The target is a transcriptional regulatory protein from Clostridium, or possibly one domain of it.

Target sequence: MRERIRYMRAIYSLTQKEIGNALGCAKQYITNIEKNRVNATDEKLEEILLITVKLGEAKKHGNFDEIMQELINTRKEIIEKEK

Starting nanobody, numbered sequentially along the chain: QVKLEESGGGLVQAGGSLRLSCAASGSIGKIVLTGWFRQAPGKEREFVADIILSDGVTYYADSVKGRFTIYRDNYKNTVYLQMNSLKPEDTAVYYCNALAARRLKNYWGQGTQVTVSS

Every structure and outcome here is a computed prediction, and none has been measured.

The first candidate carries Tyr59→Gly in the nanobody's CDR2 loop, where the tyrosine rests against target Tyr7. What does removing the side chain do?

Result: The mutation is predicted to destabilize the complex severely, and no reliable binding pose emerges. The contact between the two rings probably matters. The starting design remains the incumbent, the best so far, on which each candidate is built until another surpasses it.

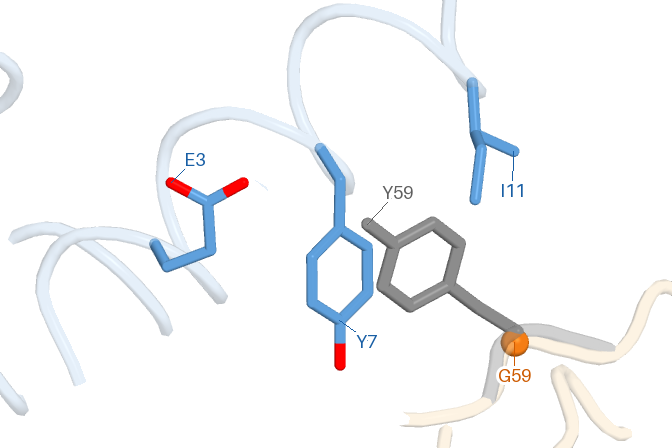
Tyr59→Gly overlaid on the incumbent's pose near target Glu3, Tyr7 and Ile11, with the old side chain gray, the new residue orange and target residues blue. Only one of the repeated predictions is pictured each time, with dashes for its possible hydrogen bonds; the discussion ignores those that don't recur across predictions.

In CDR1, Val32 lies against target Val53 and Glu57. How does Val32→Ile fare?

Result: The modelled interface deteriorates sharply, and the nanobody cannot be placed with confidence. Isoleucine adds only one carbon, which suggests that space here is tight.

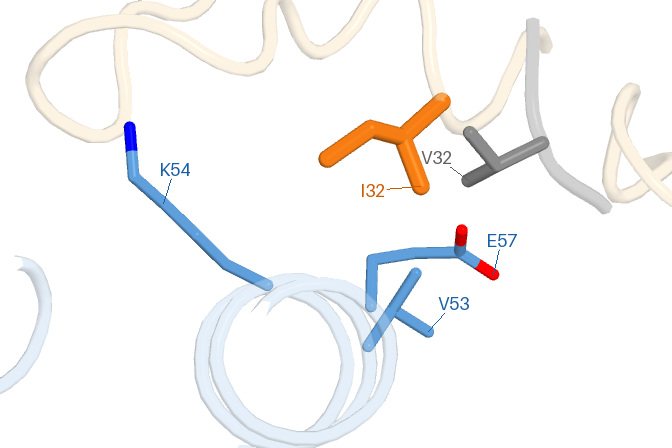
Val32→Ile beside target Val53, Lys54 and Glu57.

Asp55 in CDR2 forms a salt bridge with target Lys60, while Tyr59 touches target Tyr7. What follows from combining Asp55→Asn and Tyr59→Lys?

Result: The pair is predicted to destabilize the complex greatly, leaving the pose uncertain. Asparagine lacks the charge for a salt bridge and lysine lacks a ring, so either mutation could be responsible.

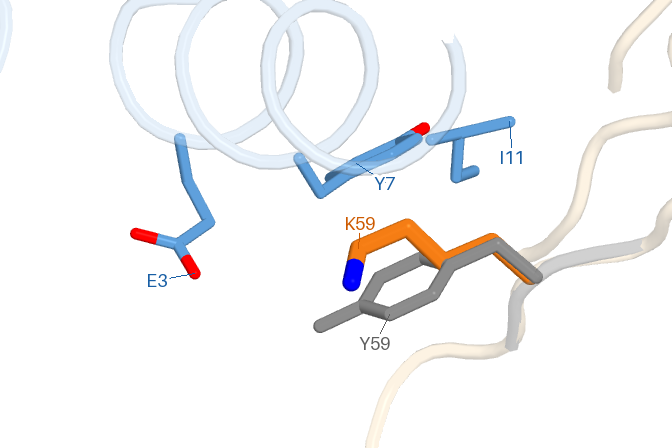
Tyr59→Lys overlaid on the incumbent's pose near target Glu3, Tyr7 and Ile11.

Asp50 in CDR2 makes a salt bridge to target Arg4, hydrogen-bonds to target Tyr7, and nestles against that tyrosine and target Met8. Asn106 in CDR3 hydrogen-bonds to target Glu46. What happens with Asp50→Trp and Asn106→Arg together?

Result: The modelled interface deteriorates drastically, with no dependable pose. Losing the aspartate's polar network is a plausible cause, but both replacements also add bulk, and their effects cannot be separated.

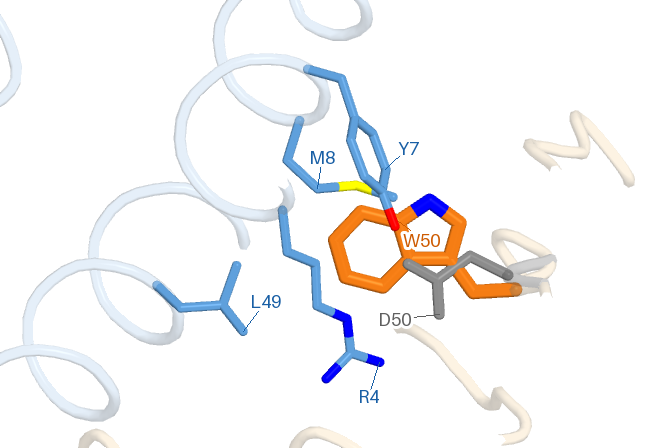
Asp50→Trp overlaid on the incumbent's pose among target Arg4, Tyr7, Met8 and Leu49.

What does Asn106→Ser do at the position that hydrogen-bonds to target Glu46?

Result: The candidate is predicted to stabilize the complex and becomes the incumbent. Serine keeps the hydrogen bond and also fits snugly against the glutamate. A shorter polar side chain may allow a closer approach.

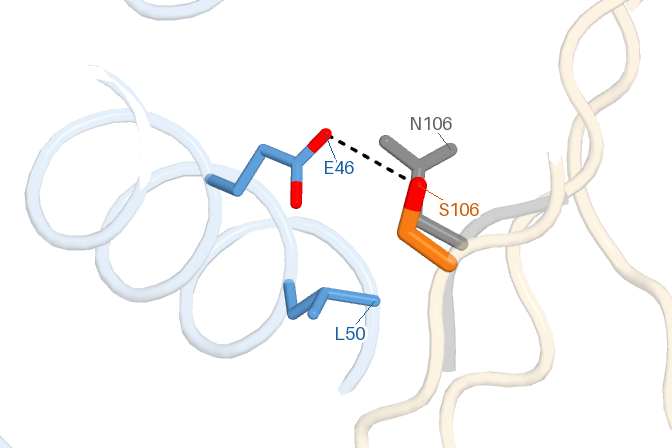
Asn106→Ser beside target Glu46 and Leu50.

Arg102 in CDR3 makes a backbone hydrogen bond to target Lys54. What is the effect of Arg102→Leu?

Result: The modelled interface is essentially unchanged, and the incumbent keeps its arginine. Leucine makes the same backbone bond, which likely explains why the side chain matters so little.

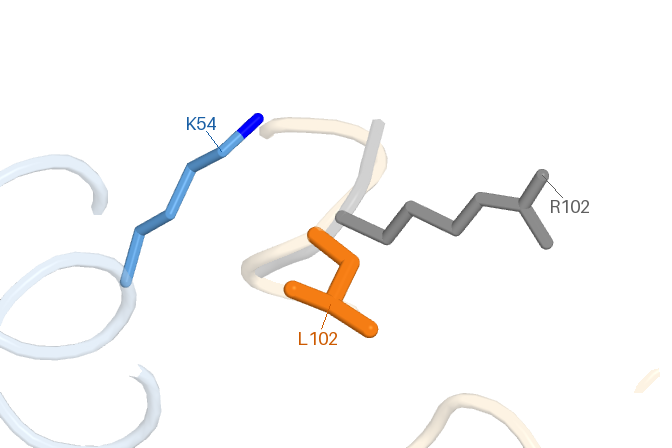
Arg102→Leu beside target Lys54.

Leu99 in CDR3 sits against target Leu49 and Leu50. How does the complex respond to Leu99→His?

Result: The modelled interface deteriorates steeply, and the pose is unresolved. A polar, rigid imidazole ring is probably a poor partner for two nonpolar leucines.

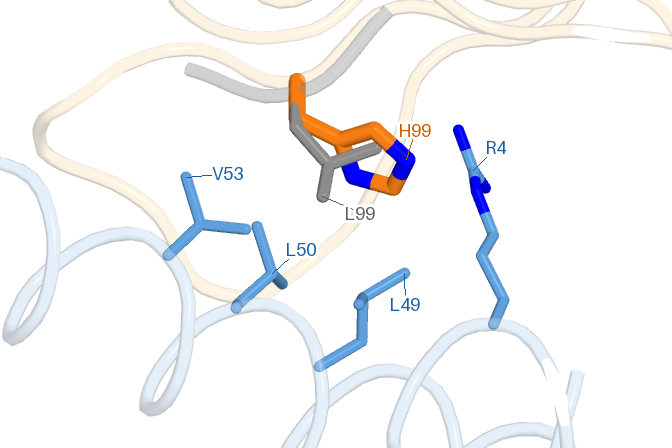
Leu99→His overlaid on the incumbent's pose near target Arg4, Leu49, Leu50 and Val53.

The incumbent's Ser106 both touches and hydrogen-bonds to target Glu46. Where does Ser106→Phe lead?

Result: This mutation is predicted to destabilize the complex strongly, and no trustworthy pose appears. Phenylalanine gives up the hydroxyl and would put a large nonpolar ring beside a charged group, both likely costs.

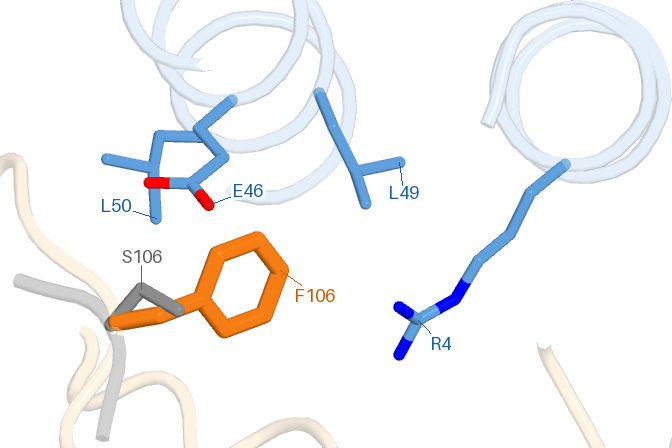
Ser106→Phe near target Arg4, Glu46, Leu49 and Leu50.

Ile52 in CDR2 contacts target Met8 and Tyr12. What comes of Ile52→Leu?

Result: The modelled interface deteriorates markedly, leaving the nanobody's placement in doubt. The two residues are isomers, so the site seems to depend on shape, perhaps on isoleucine's branch close to the backbone.

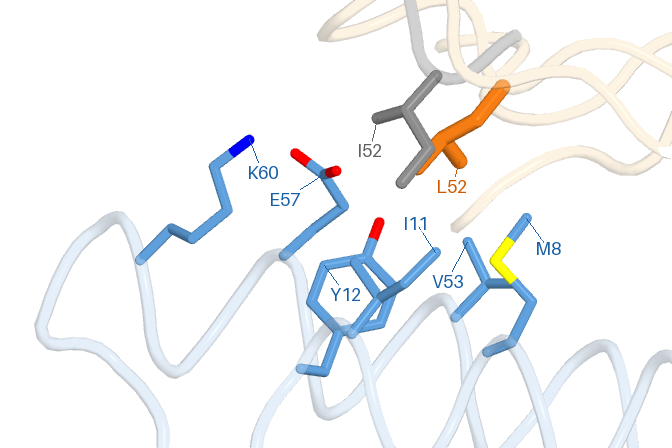
Ile52→Leu among target Met8, Ile11, Tyr12, Val53, Glu57 and Lys60.

Ser106 offers target Glu46 a neutral hydrogen bond. How does Ser106→Lys, which brings a positive charge, compare?

Result: The candidate is predicted to destabilize the complex substantially. Lysine forms a salt bridge with target Glu46 and touches target Leu50, but the pose shifts. Some contacts appear, including a hydrogen bond from nanobody Lys30 to target His61, while nanobody Leu33 and Asp50 lose target Met8, and nanobody Phe37 loses target Arg4. Accommodating the long side chain apparently costs more than the salt bridge returns.

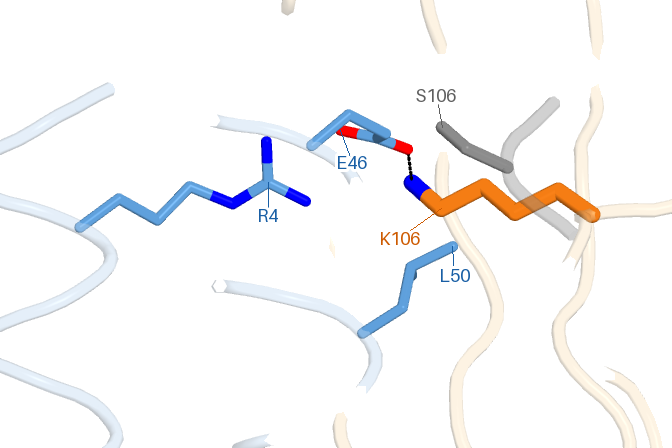
Ser106→Lys near target Arg4, Glu46 and Leu50.

What about Ser106→Tyr, which exchanges the serine bonded to target Glu46 for another residue with a hydroxyl?

Result: The modelled interface deteriorates heavily, and no pose is convincing. Taken with phenylalanine and lysine, this suggests that size is the main limit at position 106.

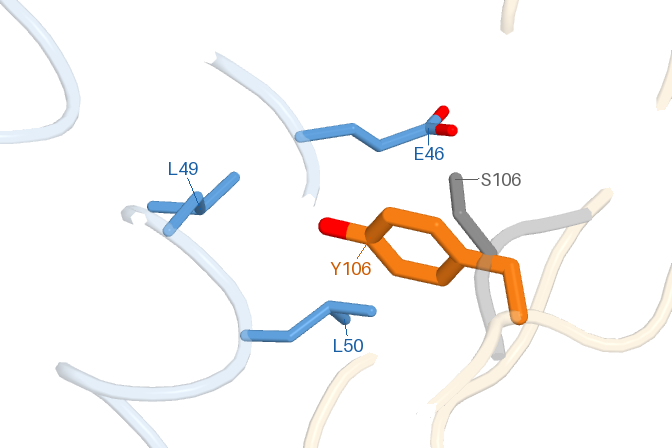
Ser106→Tyr near target Glu46, Leu49 and Leu50.

Leu33 in CDR1 leans on target Met8. What does Leu33→Arg bring about?

Result: Arginine is predicted to destabilize the complex severely, without a reliable pose. It would put a positive charge against a nonpolar methionine and near target Arg4, which may repel it.

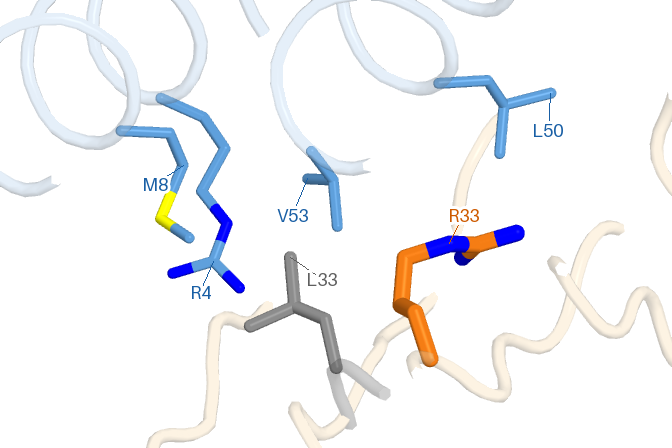
Leu33→Arg near target Arg4, Met8, Leu50 and Val53.

Leu104 in CDR3 lies across target Leu50, Ile51 and Lys54. How does Leu104→Phe perform?

Result: The modelled interface deteriorates. The ring keeps target Leu50 but trades the other two partners for target Glu47 and Leu71. A few contacts form elsewhere, yet nanobody Ala101 loses its packing on target Val53 and Lys54, and nanobody Val32 loses target Glu57. The larger residue may pull CDR3 away from its seat.

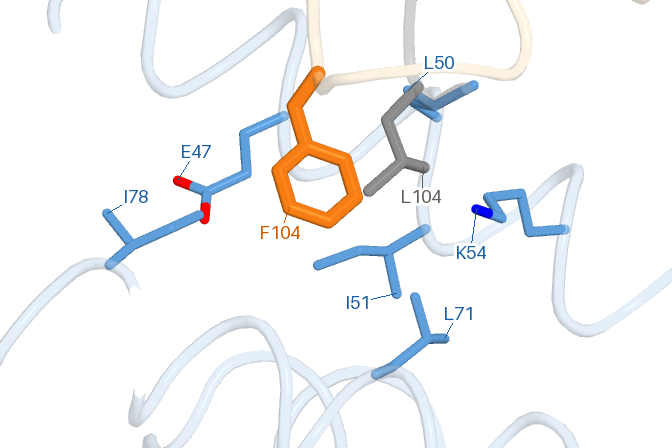
Leu104→Phe among target Glu47, Leu50, Ile51, Lys54, Leu71 and Ile78.

Val32 still contacts target Val53 and Glu57. What does Val32→Ile do now that the incumbent has Ser106?

Result: It is again predicted to destabilize the complex, though less drastically. Isoleucine touches only target Val53. Nanobody Asp50 gains packing on target Arg4, but nanobody Ala101 loses its packing on target Val53 and Lys54, and nanobody Leu104 loses target Ile51. The added carbon may crowd the neighbouring CDR3.

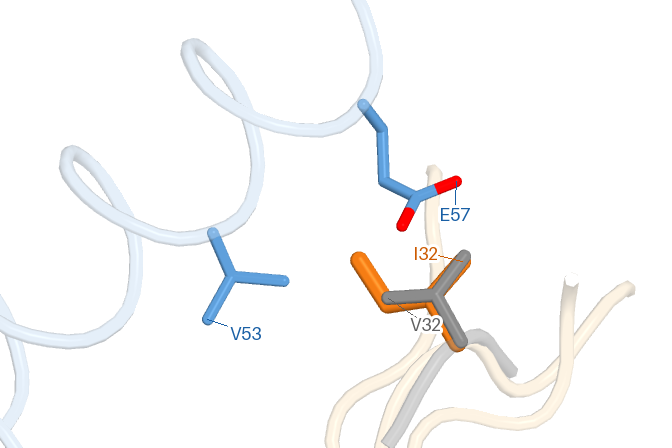
Val32→Ile beside target Val53 and Glu57.

Ala101 in CDR3 touches target Val53 and Lys54, and makes a backbone hydrogen bond to that lysine. What is the effect of Ala101→Ile?

Result: The modelled interface improves, giving a new incumbent with Ser106 and Ile101. Isoleucine retains the alanine's contacts and also reaches target Glu57, although nanobody Arg102 loses its backbone bond to target Lys54. The larger side chain probably covers nonpolar surface that alanine leaves open, including the carbon stems of the charged residues.

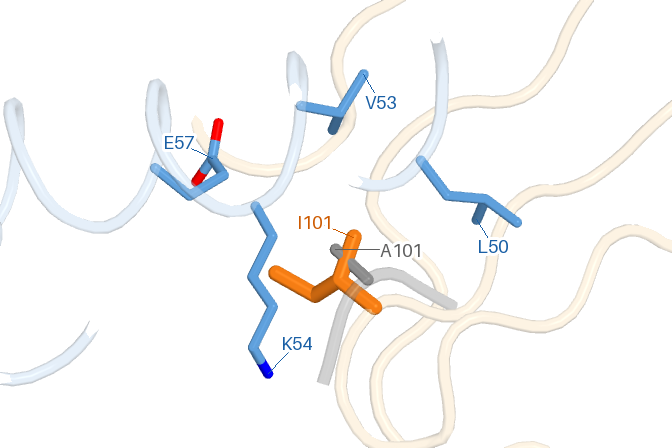
Ala101→Ile near target Leu50, Val53, Lys54 and Glu57.

In this incumbent, Leu104 rests on target Leu50 and Lys54. How does Leu104→Tyr turn out?

Result: The mutation is predicted to destabilize the complex greatly. Tyrosine holds only target Leu50. Nanobody Ile101 loses target Val53 and Glu57, and the hydrogen bond from framework Trp108 to target Glu46 disappears. As with phenylalanine, a ring here seems to disturb packing at position 101.

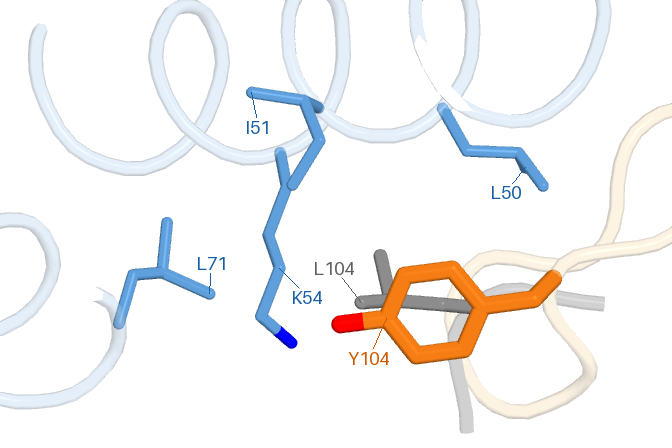
Leu104→Tyr near target Leu50, Ile51, Lys54 and Leu71.

Thr34 in CDR1 only grazes target Arg4, whereas Asn97 in CDR3 hydrogen-bonds to it. What do Thr34→Ser and Asn97→Arg do together?

Result: The modelled interface deteriorates. Ser34 makes no lasting contact, Arg97 forms a salt bridge with target Glu46, and the pose moves. Despite some new contacts, nanobody Leu33, Phe37 and Phe47 lose target Met8, Arg4 and Tyr7, respectively. The new charge pair may draw the nanobody out of position, but neither mutation is tested alone.

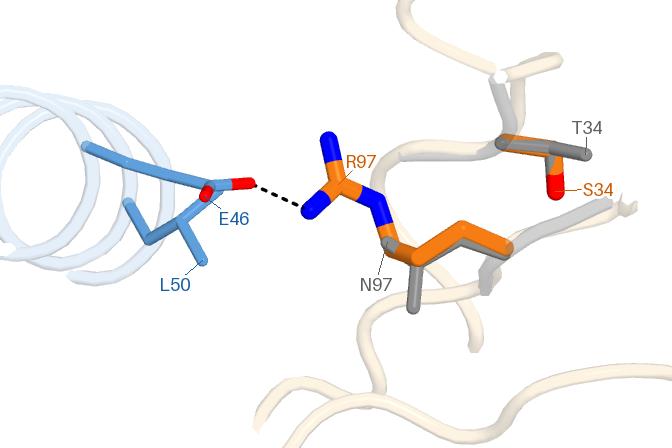
Asn97→Arg and Thr34→Ser near target Glu46 and Leu50, with the earlier nanobody overlaid on the new pose.

Val32 lies against target Val53 and Glu57, and Ala100 in CDR3 just brushes target Leu50. What happens when Val32→Ala accompanies Ala100→Asp?

Result: The pair is predicted to stabilize the complex, and both mutations enter the incumbent. Ala32 makes only faint contact with the valine's former partners, Asp100 hardly meets target Leu50, and nanobody Leu33 gains target Val53. A smaller residue at 32 may let its neighbour settle in, but the contacts explain little, and neither mutation can take the credit alone.

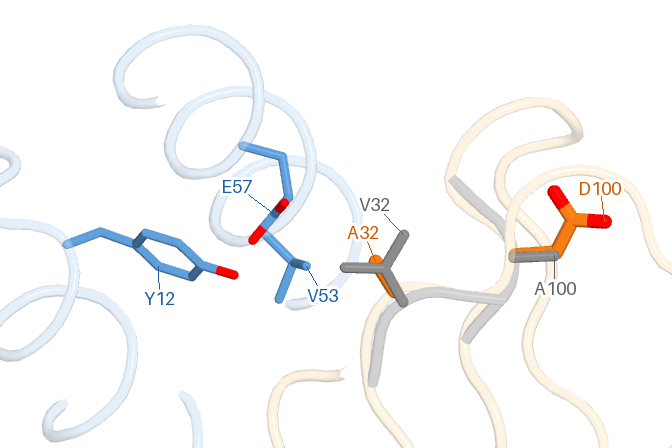
Val32→Ala and Ala100→Asp, shown with target Tyr12, Val53 and Glu57.

The best design overall carries Val32→Ala, Ala100→Asp, Ala101→Ile and Asn106→Ser. Its modelled interface is confidently placed and improves greatly on the starting one.

Final nanobody: QVKLEESGGGLVQAGGSLRLSCAASGSIGKIALTGWFRQAPGKEREFVADIILSDGVTYYADSVKGRFTIYRDNYKNTVYLQMNSLKPEDTAVYYCNALDIRRLKSYWGQGTQVTVSS

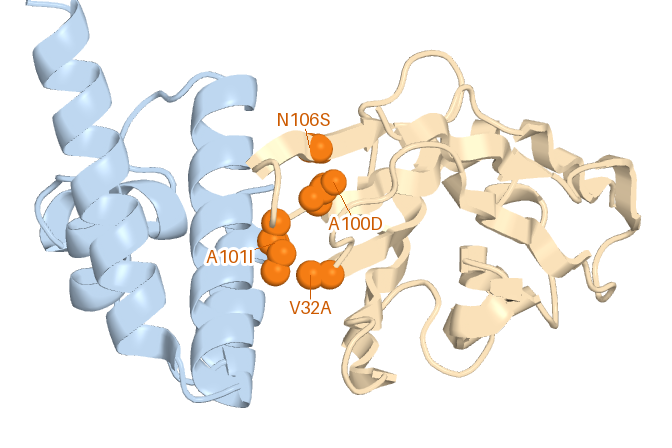
The final complex, with the target pale blue, the nanobody pale orange and the side chains that differ from the start as orange spheres.

The predictions favor a nanobody that fits two helical stretches of this target closely. On the first, target Arg4, Tyr7, Met8, Ile11 and Tyr12 are met by the nanobody's aromatic Phe37, Phe47 and Tyr59 and its aliphatic Leu33, Ile52 and Val57. Nanobody Asp50 and Asn97 supply polar partners for target Arg4, though neither is mutated alone.

On the second stretch, from target Glu46 to Lys60, the predictions favor aliphatic side chains in CDR3: leucine at 99 and 104, and isoleucine at 101. A small polar residue suits nanobody position 106, beside target Glu46, which also hydrogen-bonds to nanobody Trp108. Nanobody Ser54 and Asp55 give target Lys60 a hydrogen bond and a salt bridge, while nanobody position 102 accepts either arginine or leucine.

The predictions disfavor extra bulk at nanobody positions 32 and 106, rings at 104, altered branching at 52, loss of the ring at 59, and polar or charged replacements for the leucines at 33 and 99. They also argue against reaching for target Glu46 with a long, positively charged side chain, since both candidates that form that salt bridge shift the pose and lose established packing.